Student: The target is a DUF6957 domain-containing protein: MTNILRSVVELLGSAGDPAIGFEGSVEAAEAHAILNFAGRQYCLVREWIIVEIEVTNEYRVDLASDGLSPFVLYAADVVLHSTGKRRPGDWVRSTYQTFIIPEHVFQTRNTTYVLVGPGSRKRLPWKQ

The starting nanobody, numbered sequentially, is: EVQLVESGGGLVQAGGSLRLSCVASGIKYGLVDMAWYRQPPGNERDWVATILVDLIDYADSVKGRFTVSRDNAKNTLYLQMNSLEPEDTATYYCWDHFKDIWGQGTLVTVSS

Co-folded model of the target and the binder:
């Protein structure tokens, strides 16, 4: 687990809001990625945290003009990466989320992350 | 539209110090989520440090010697490198995580 992931938890002073991920086997999670996100790399992850950066409305609009939103995924346990770019047991810090919101999935430009098992959602204010 | 330009690299003796700068242009949201990476000659790009809002994390190999800082008024990210060793020789890059944009890099050479 990276120090930045641990620091996000500590900064908030408590665990984030619990969230439910994909419930089922690793095989079912992989099938979900293949069947629903054709042509995209996919990565199954456990022990995940979705972090929202609470940016100003101006920043949010600017990100949206590029098809992005101010959400990033941190996960402590890669189960499987479709191309082998990441190995089982690796941690991951994704690029920022695109504006496609399928259930139990965190979508970036290049990679569909299937969020396996329980995780959390946290907010990180920018105007500190 | 967003561009990152690193500077401050050069030749330095072991034990010396350098400060790298990364000047961002076209950024409207500040230097919210930035990182430093380095690529030693003939090797892959290695993570050096991350700054996420006010959270800062360092690779073990540089912890205690390198310091990241940010000046939002100048749209500039800094990397202060102290106690430099020949193994720190690399091209150093800054990275904007929001837009997934890299700078061109600045070369640091540490001689023994």
């Amino acid at each position: 687990m990276t120090n930045i992931l641990r620091s996000v938890v500590e900064l908030l002073g408590s665990a984030g809001d619990p969230a439910i991920g994909f419930e089922g086997s690793v095989e079912a999670a992989e099938a979900h990625a293949i069947l629903n996100f054709a042509g995209r790399q996919y990565c199954l992850v456990r022990e995940w945290i979705i972090v929202e950066i609470e940016v100003t409305n101006e920043y949010r609009v600017d990100l949206a003009s590029d098809g992005l939103s101010p959400f990033v995924l941190y996960a402590a346990d890669v189960v499987l990466h479709s191309t082998g770019k990441r190995r089982p047991g690796d941690w991951v810090r994704s690029t920022y989320q695109t504006f496609i919101i399928p259930e139990h999935v965190f979508q970036t430009r290049n990679t569909t992350y299937v969020l396996v098992g329980p995780g959390s959602r946290k907010r990180l204010p920018w105007k500190q | 539209e967003v561009q990152l330009v690193e500077s401050g690299g050069g030749l330095v003796q072991a034990g010396g110090s350098l400060r790298l700068s990364c000047v961002a242009s076209g950024i409207k949201y500040g230097l919210v989520d930035m990182a430093w990476y380095r690529q030693p000659p003939g090797n892959e790009r290695d993570w050096v440090a991350t700054i996420l809002v006010d959270l800062i994390d360092y690779a073990d190999s540089v912890k205690g010697r390198f310091t990241v800082s940010r000046d939002n008024a100048k749209n500039t990210l800094y990397l202060q490198m102290n106690s430099l060793e020949p193994e720190d020789t690399a091209t150093y890059y800054c990275w904007d995580h929001f837009k997934d944009i890299w700078g061109q890099g600045t070369l640091v050479t540490v001689s023994s």

Tutor: All structures and outcomes here are model predictions, and none has been checked by experiment.

Student: What does p.Asp54Ser do in the binder's CDR2?

Tutor: Predicted binding is about the same. Asp54 has no stable partner, whereas the small, neutral serine rests against target Lys127. That contact brings no clear benefit, so the starting nanobody remains the best design so far.

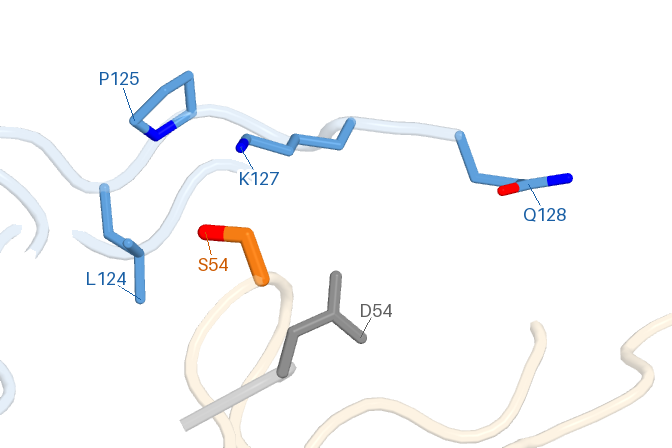
Close-up of p.Asp54Ser with target Lys127 and Gln128, showing the old side chain in gray, the new in orange and target residues in blue. Each close-up shows one of several predicted models, with close polar atoms joined by dashes; a bond that most other predictions lack is treated as absent in the text.

Student: What about p.Tyr29Ile in CDR1 together with p.Leu55Met in CDR2?

Tutor: The modelled interaction gets much weaker. Originally, binder Tyr29 lies against target Tyr59 and hydrogen-bonds through its backbone to Trp126, while binder Leu55 touches target Ser7 and Leu11. The mutant has no reliable docking position, and this pair alone cannot show which replacement is responsible.

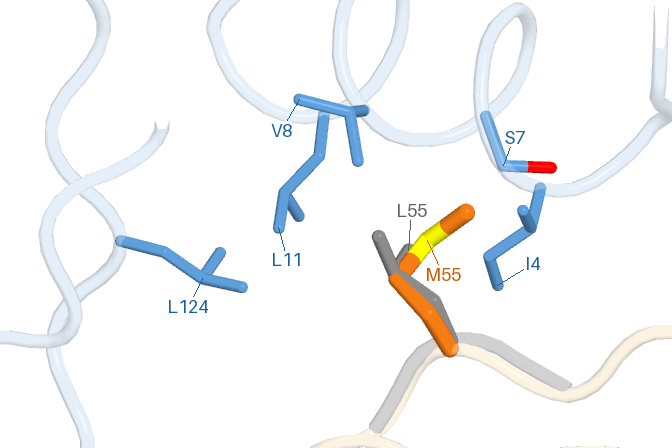
The p.Leu55Met replacement, overlaid on the earlier design's pose, with target Ser7, Val8 and Leu11.

Student: And p.Gly30Arg in CDR1?

Tutor: The predicted effect is neutral. Gly30 only grazes target Trp126, and arginine's long side chain lies against it. However, binder Tyr29 loses contact with target Tyr59, which may cancel any gain.

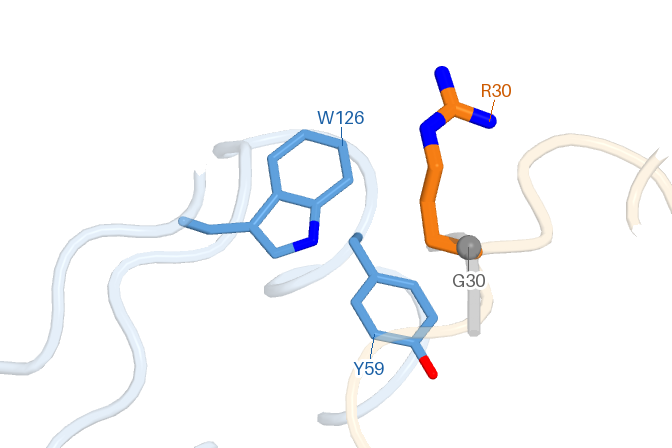
The p.Gly30Arg replacement with target Tyr59 and Trp126.

Student: How does CDR1 respond to p.Tyr29Met with p.Val32Leu?

Tutor: Predicted binding hardly changes. Met29 keeps tyrosine's contacts and adds target Val55, while Leu32 keeps target Trp126 and adds Ile53. Both suit these nonpolar partners, but the binder shifts, and its Asp33 and Leu52 lose target Tyr96 and Leu124, respectively. Gains and losses seem to balance.

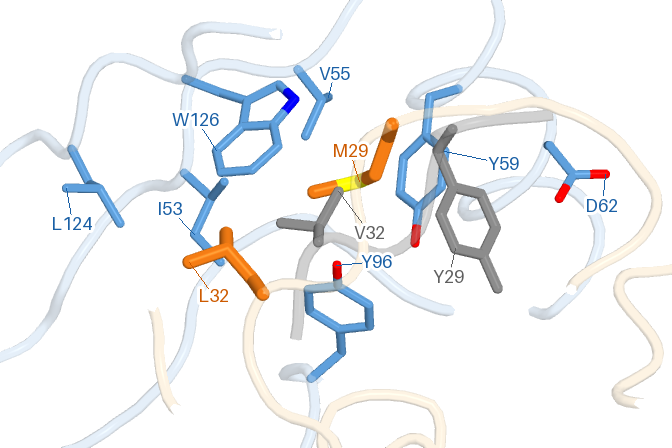
The p.Tyr29Met and p.Val32Leu replacements with target Ile53, Val55, Tyr59 and Trp126.

Student: What happens with p.Leu55Met alone?

Tutor: The modelled interaction is about as strong as before. Methionine, also hydrophobic, trades target Ser7 and Leu11 for Val8 on the same helix. The earlier double mutant therefore probably suffers from Ile29, whose branching near the backbone may fit poorly, or from the combination.

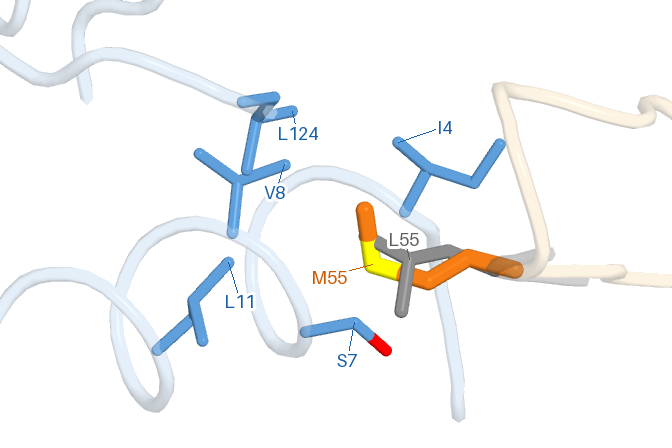
The p.Leu55Met replacement with target Ser7, Val8 and Leu11.

Student: And p.Leu55Arg at the same position?

Tutor: This mutant is a far poorer predicted binder. Leucine's contacts with target Ser7 and Leu11 give way to no dependable arrangement. Since methionine is tolerated, the likely problem is placing a bulky, charged group against a largely nonpolar helix face.

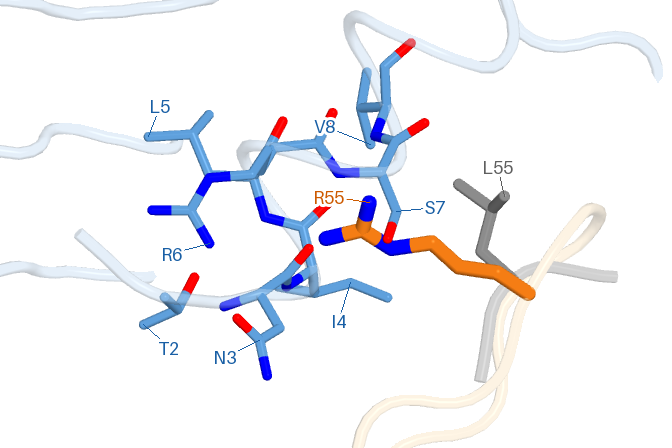
The p.Leu55Arg replacement, overlaid on the earlier design's pose, with target Ile4, Arg6, Ser7 and Val8.

Student: What does p.Asp33Glu do in CDR1?

Tutor: It leaves predicted binding essentially unchanged. Asp33 forms a salt bridge with target Arg93 and both touches and hydrogen-bonds to Tyr96. The longer glutamate keeps only the salt bridge as the binder shifts, suggesting that the charge pairing matters more.

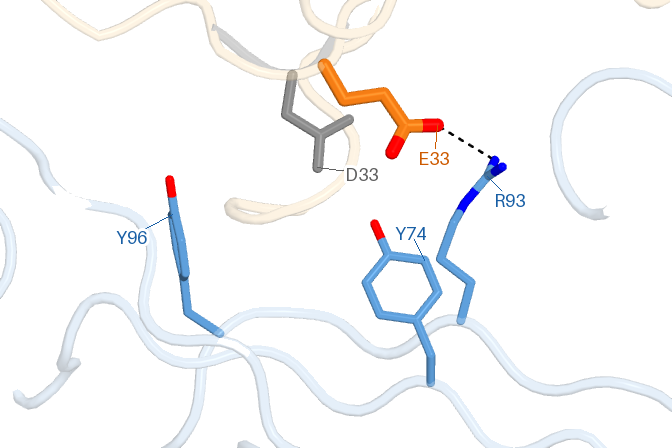
The p.Asp33Glu replacement with target Tyr74, Arg93 and Tyr96.

Student: How about p.Asp33Pro?

Tutor: The predicted effect is strongly negative, with no trustworthy placement on the target. Proline cannot pair with target Arg93 as aspartate and glutamate do, and its ring restricts the backbone. Either could explain the loss.

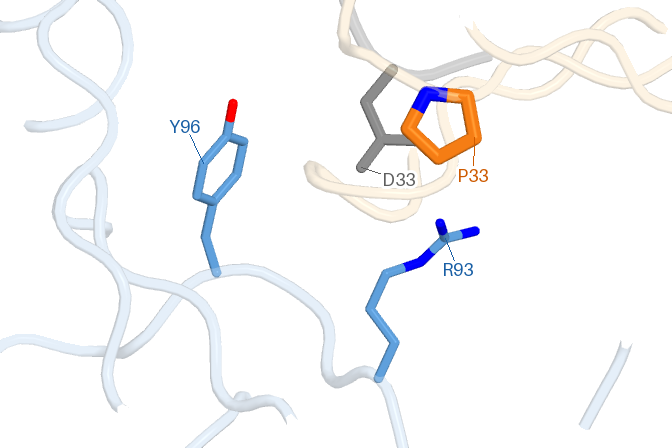
The p.Asp33Pro replacement with target Arg93 and Tyr96.

Student: What comes of p.Tyr29Glu?

Tutor: Predicted binding stays level. Glutamate keeps the contact with target Tyr59 and the backbone bond to Trp126, and adds a hydrogen bond to Thr56. It also approaches the negatively charged target Glu58, where repulsion may offset that gain. An aromatic ring appears unnecessary here.

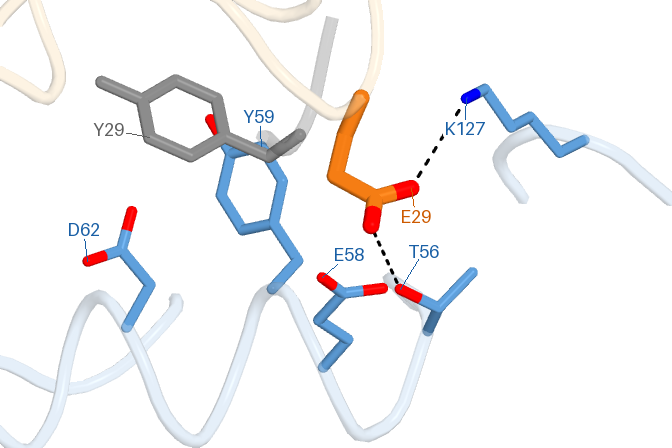
The p.Tyr29Glu replacement with target Thr56, Glu58 and Tyr59.

Student: What about p.Leu52Phe in CDR2 with p.His97Phe in CDR3?

Tutor: The modelled interaction gets weaker, and the mutant's position is uncertain. Binder Leu52 normally sits against target Ile53 and Leu124, while binder His97 hydrogen-bonds to target Arg93 and the Ser94 backbone. Phenylalanine might crowd the first site and lacks polar atoms for the second, but their effects cannot be separated.

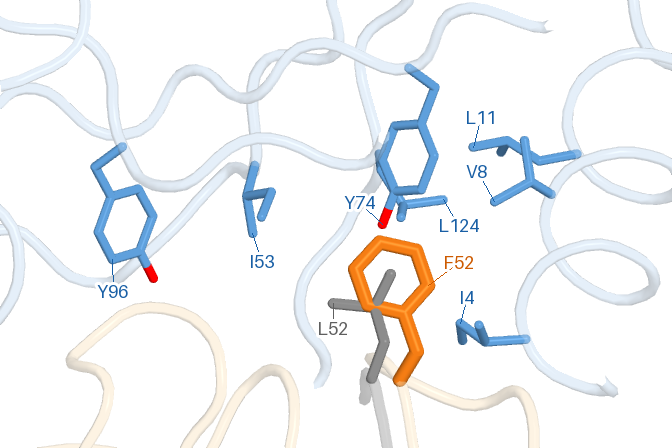
The p.Leu52Phe replacement with target Ile53, Tyr74 and Leu124.

Student: And p.Lys99Tyr in CDR3?

Tutor: Predicted binding is much weaker. Lys99 forms salt bridges with target Asp62 and Asp66, which neutral tyrosine cannot reproduce. No convincing complex emerges, plausibly because this acidic patch favors a flexible, positive side chain over a bulky ring.

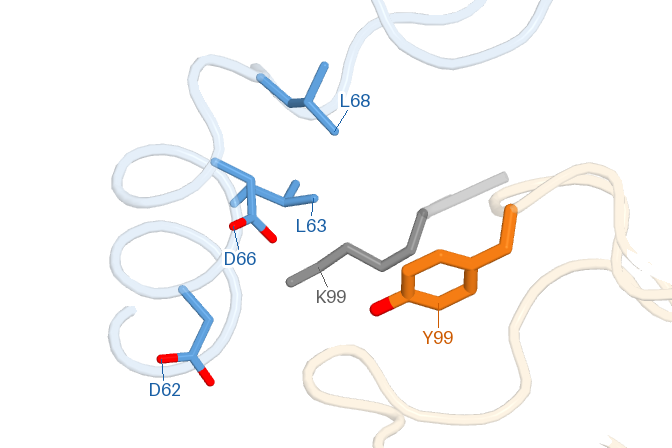
The p.Lys99Tyr replacement with target Asp62, Leu63 and Asp66.

Student: What does p.Asp57Gly do in CDR2?

Tutor: It makes little difference to predicted binding. Asp57 hydrogen-bonds to target Asn3 and the Ile4 backbone, while glycine makes no lasting contact. Binder Trp47 now meets target Ile4, which may compensate, or those hydrogen bonds may contribute little.

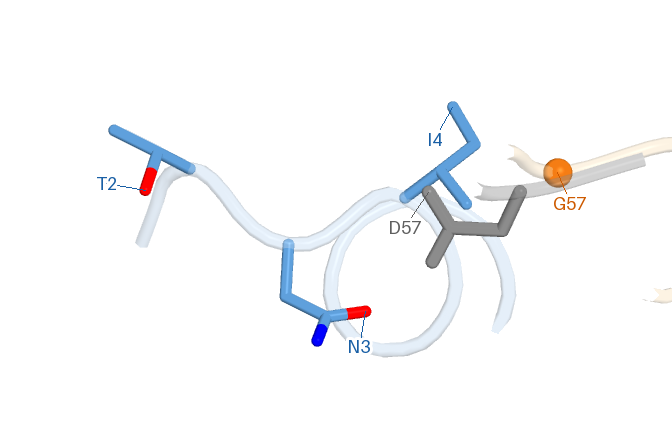
The p.Asp57Gly replacement with target Thr2, Asn3 and Ile4.

Student: How does p.Leu52Val fare with p.Phe98Ser in CDR3?

Tutor: The net predicted effect is neutral. Val52 keeps target Leu124 but loses Ile53. Binder Phe98 lies among target Ile53, Leu63, Pro70 and Tyr96; serine retains only Tyr96 and hydrogen-bonds to Tyr59. Considerable hydrophobic contact disappears, so something may be compensating.

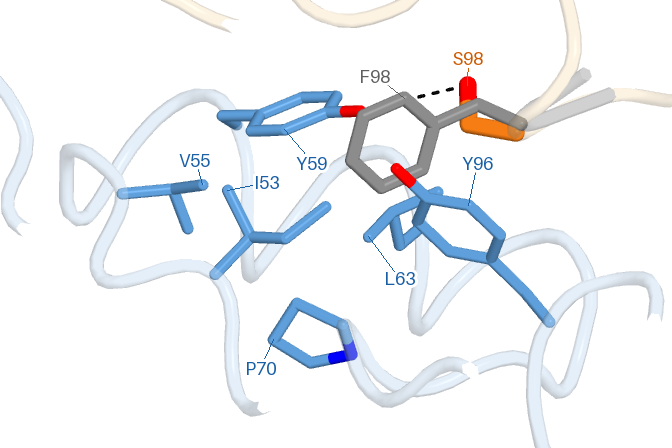
The p.Phe98Ser replacement with target Ile53, Tyr59, Leu63, Pro70 and Tyr96.

Student: What about p.Leu52Ser with p.Asp100Ser in CDR3?

Tutor: This mutant is a poorer predicted binder, without a well-defined placement. Binder Asp100 has no consistent target partner, so suspicion falls on putting polar serine where leucine meets target Ile53 and Leu124. Still, Asp100 could help shape its loop. The starting nanobody remains the best design so far.

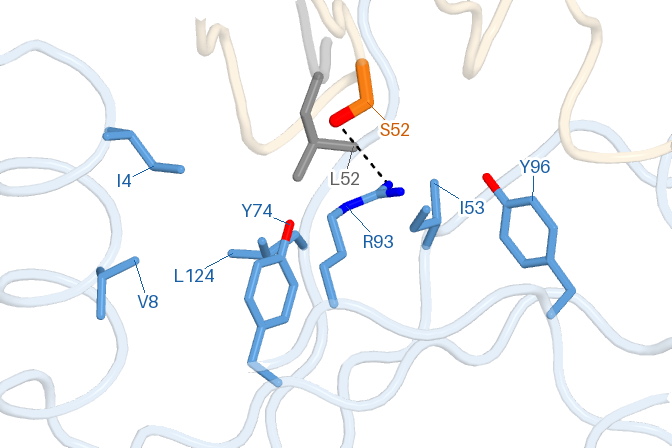
The p.Leu52Ser replacement with target Ile53, Tyr74 and Leu124.

Student: And p.Leu52Val alone?

Tutor: The modelled interaction gets stronger, making this the best design so far. Valine leaves target Ile53 and Leu124 for Val8 and Arg93. The binder shifts, bringing its Ile27 against target Glu58, Tyr59 and Asp62, although binder Asp33 loses target Tyr96. A smaller, still hydrophobic side chain may allow better seating. In hindsight, Ser98 seems to cancel this benefit in the earlier pair.

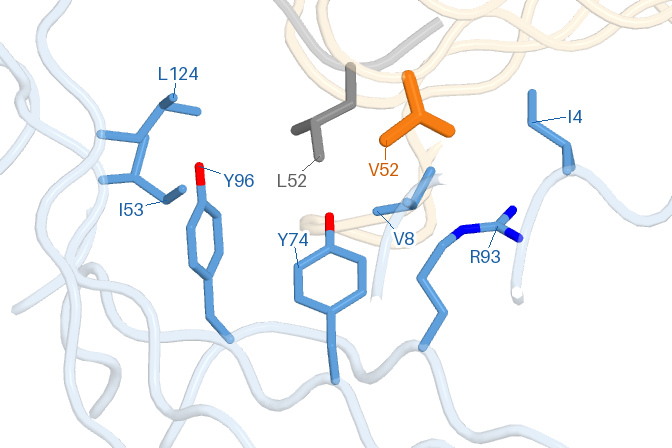
The p.Leu52Val replacement with target Val8, Ile53, Arg93 and Leu124.

Student: With Val52 carried forward, what do p.Tyr29Asp and p.Phe98Leu do?

Tutor: Predicted binding is stronger, and both replacements are kept. In the Val52 design, binder Tyr29 touches only target Tyr59. Aspartate adds target Val55 and Gln128, a hydrogen bond to the Thr56 backbone, and a bond from its own backbone to Trp126. Leu98 keeps phenylalanine's contacts with target Val72 and Tyr96, including a backbone hydrogen bond to Tyr96, but gives up Ile53, which binder Val32 now reaches. The smaller residues may fit more closely, though neither can be credited alone.

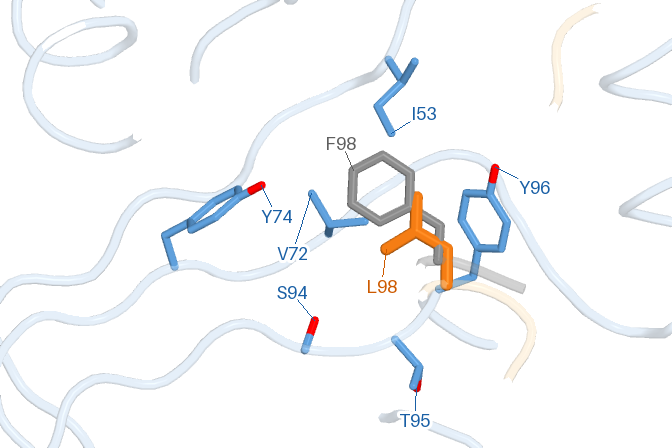
The p.Phe98Leu replacement with target Ile53, Val72 and Tyr96.

Student: Which design is best overall?

Tutor: The one combining p.Tyr29Asp, p.Leu52Val and p.Phe98Leu is a far better predicted binder than the start, although confidence in its interface is only moderate. Its sequence is: EVQLVESGGGLVQAGGSLRLSCVASGIKDGLVDMAWYRQPPGNERDWVATIVVDLIDYADSVKGRFTVSRDNAKNTLYLQMNSLEPEDTATYYCWDHLKDIWGQGTLVTVSS

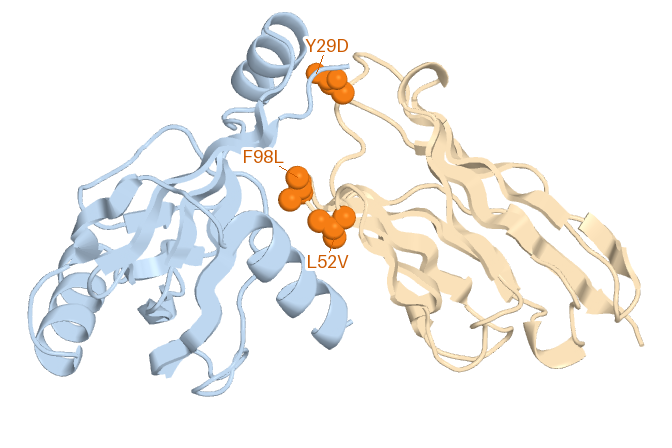
The final complex, with the target in pale blue, the binder in pale orange and side chains differing from the start as orange spheres.

Student: So what does this target want from a binder?

Tutor: The predictions favor a hydrophobic CDR2, with a compact valine at binder position 52 against target Ile4 and Val8, Val53 against Leu11, Leu124 and Trp126, and leucine or methionine at 55 along the target's first helix.

In CDR1, they favor an acid at 33 paired with target Arg93, and nonpolar residues at 27 and 32 against target Tyr59 and Trp126, respectively. Position 29 accepts varied chemistry, with aspartate bonding to the target's Thr56 backbone in the best design.

In CDR3, the favored arrangement has His97 hydrogen-bonding to the backbone of target Arg93 and Ser94, and a nonpolar residue at 98 against target Val72 and Tyr96. Lys99 seems worth keeping, although it finally rests against target Tyr96 without its original salt bridges.

The predictions argue most clearly against arginine at binder position 55, proline at 33 and tyrosine at 99. Isoleucine at 29, phenylalanine or serine at 52, phenylalanine at 97 and serine at 100 are also suspect, but that evidence comes only from paired replacements.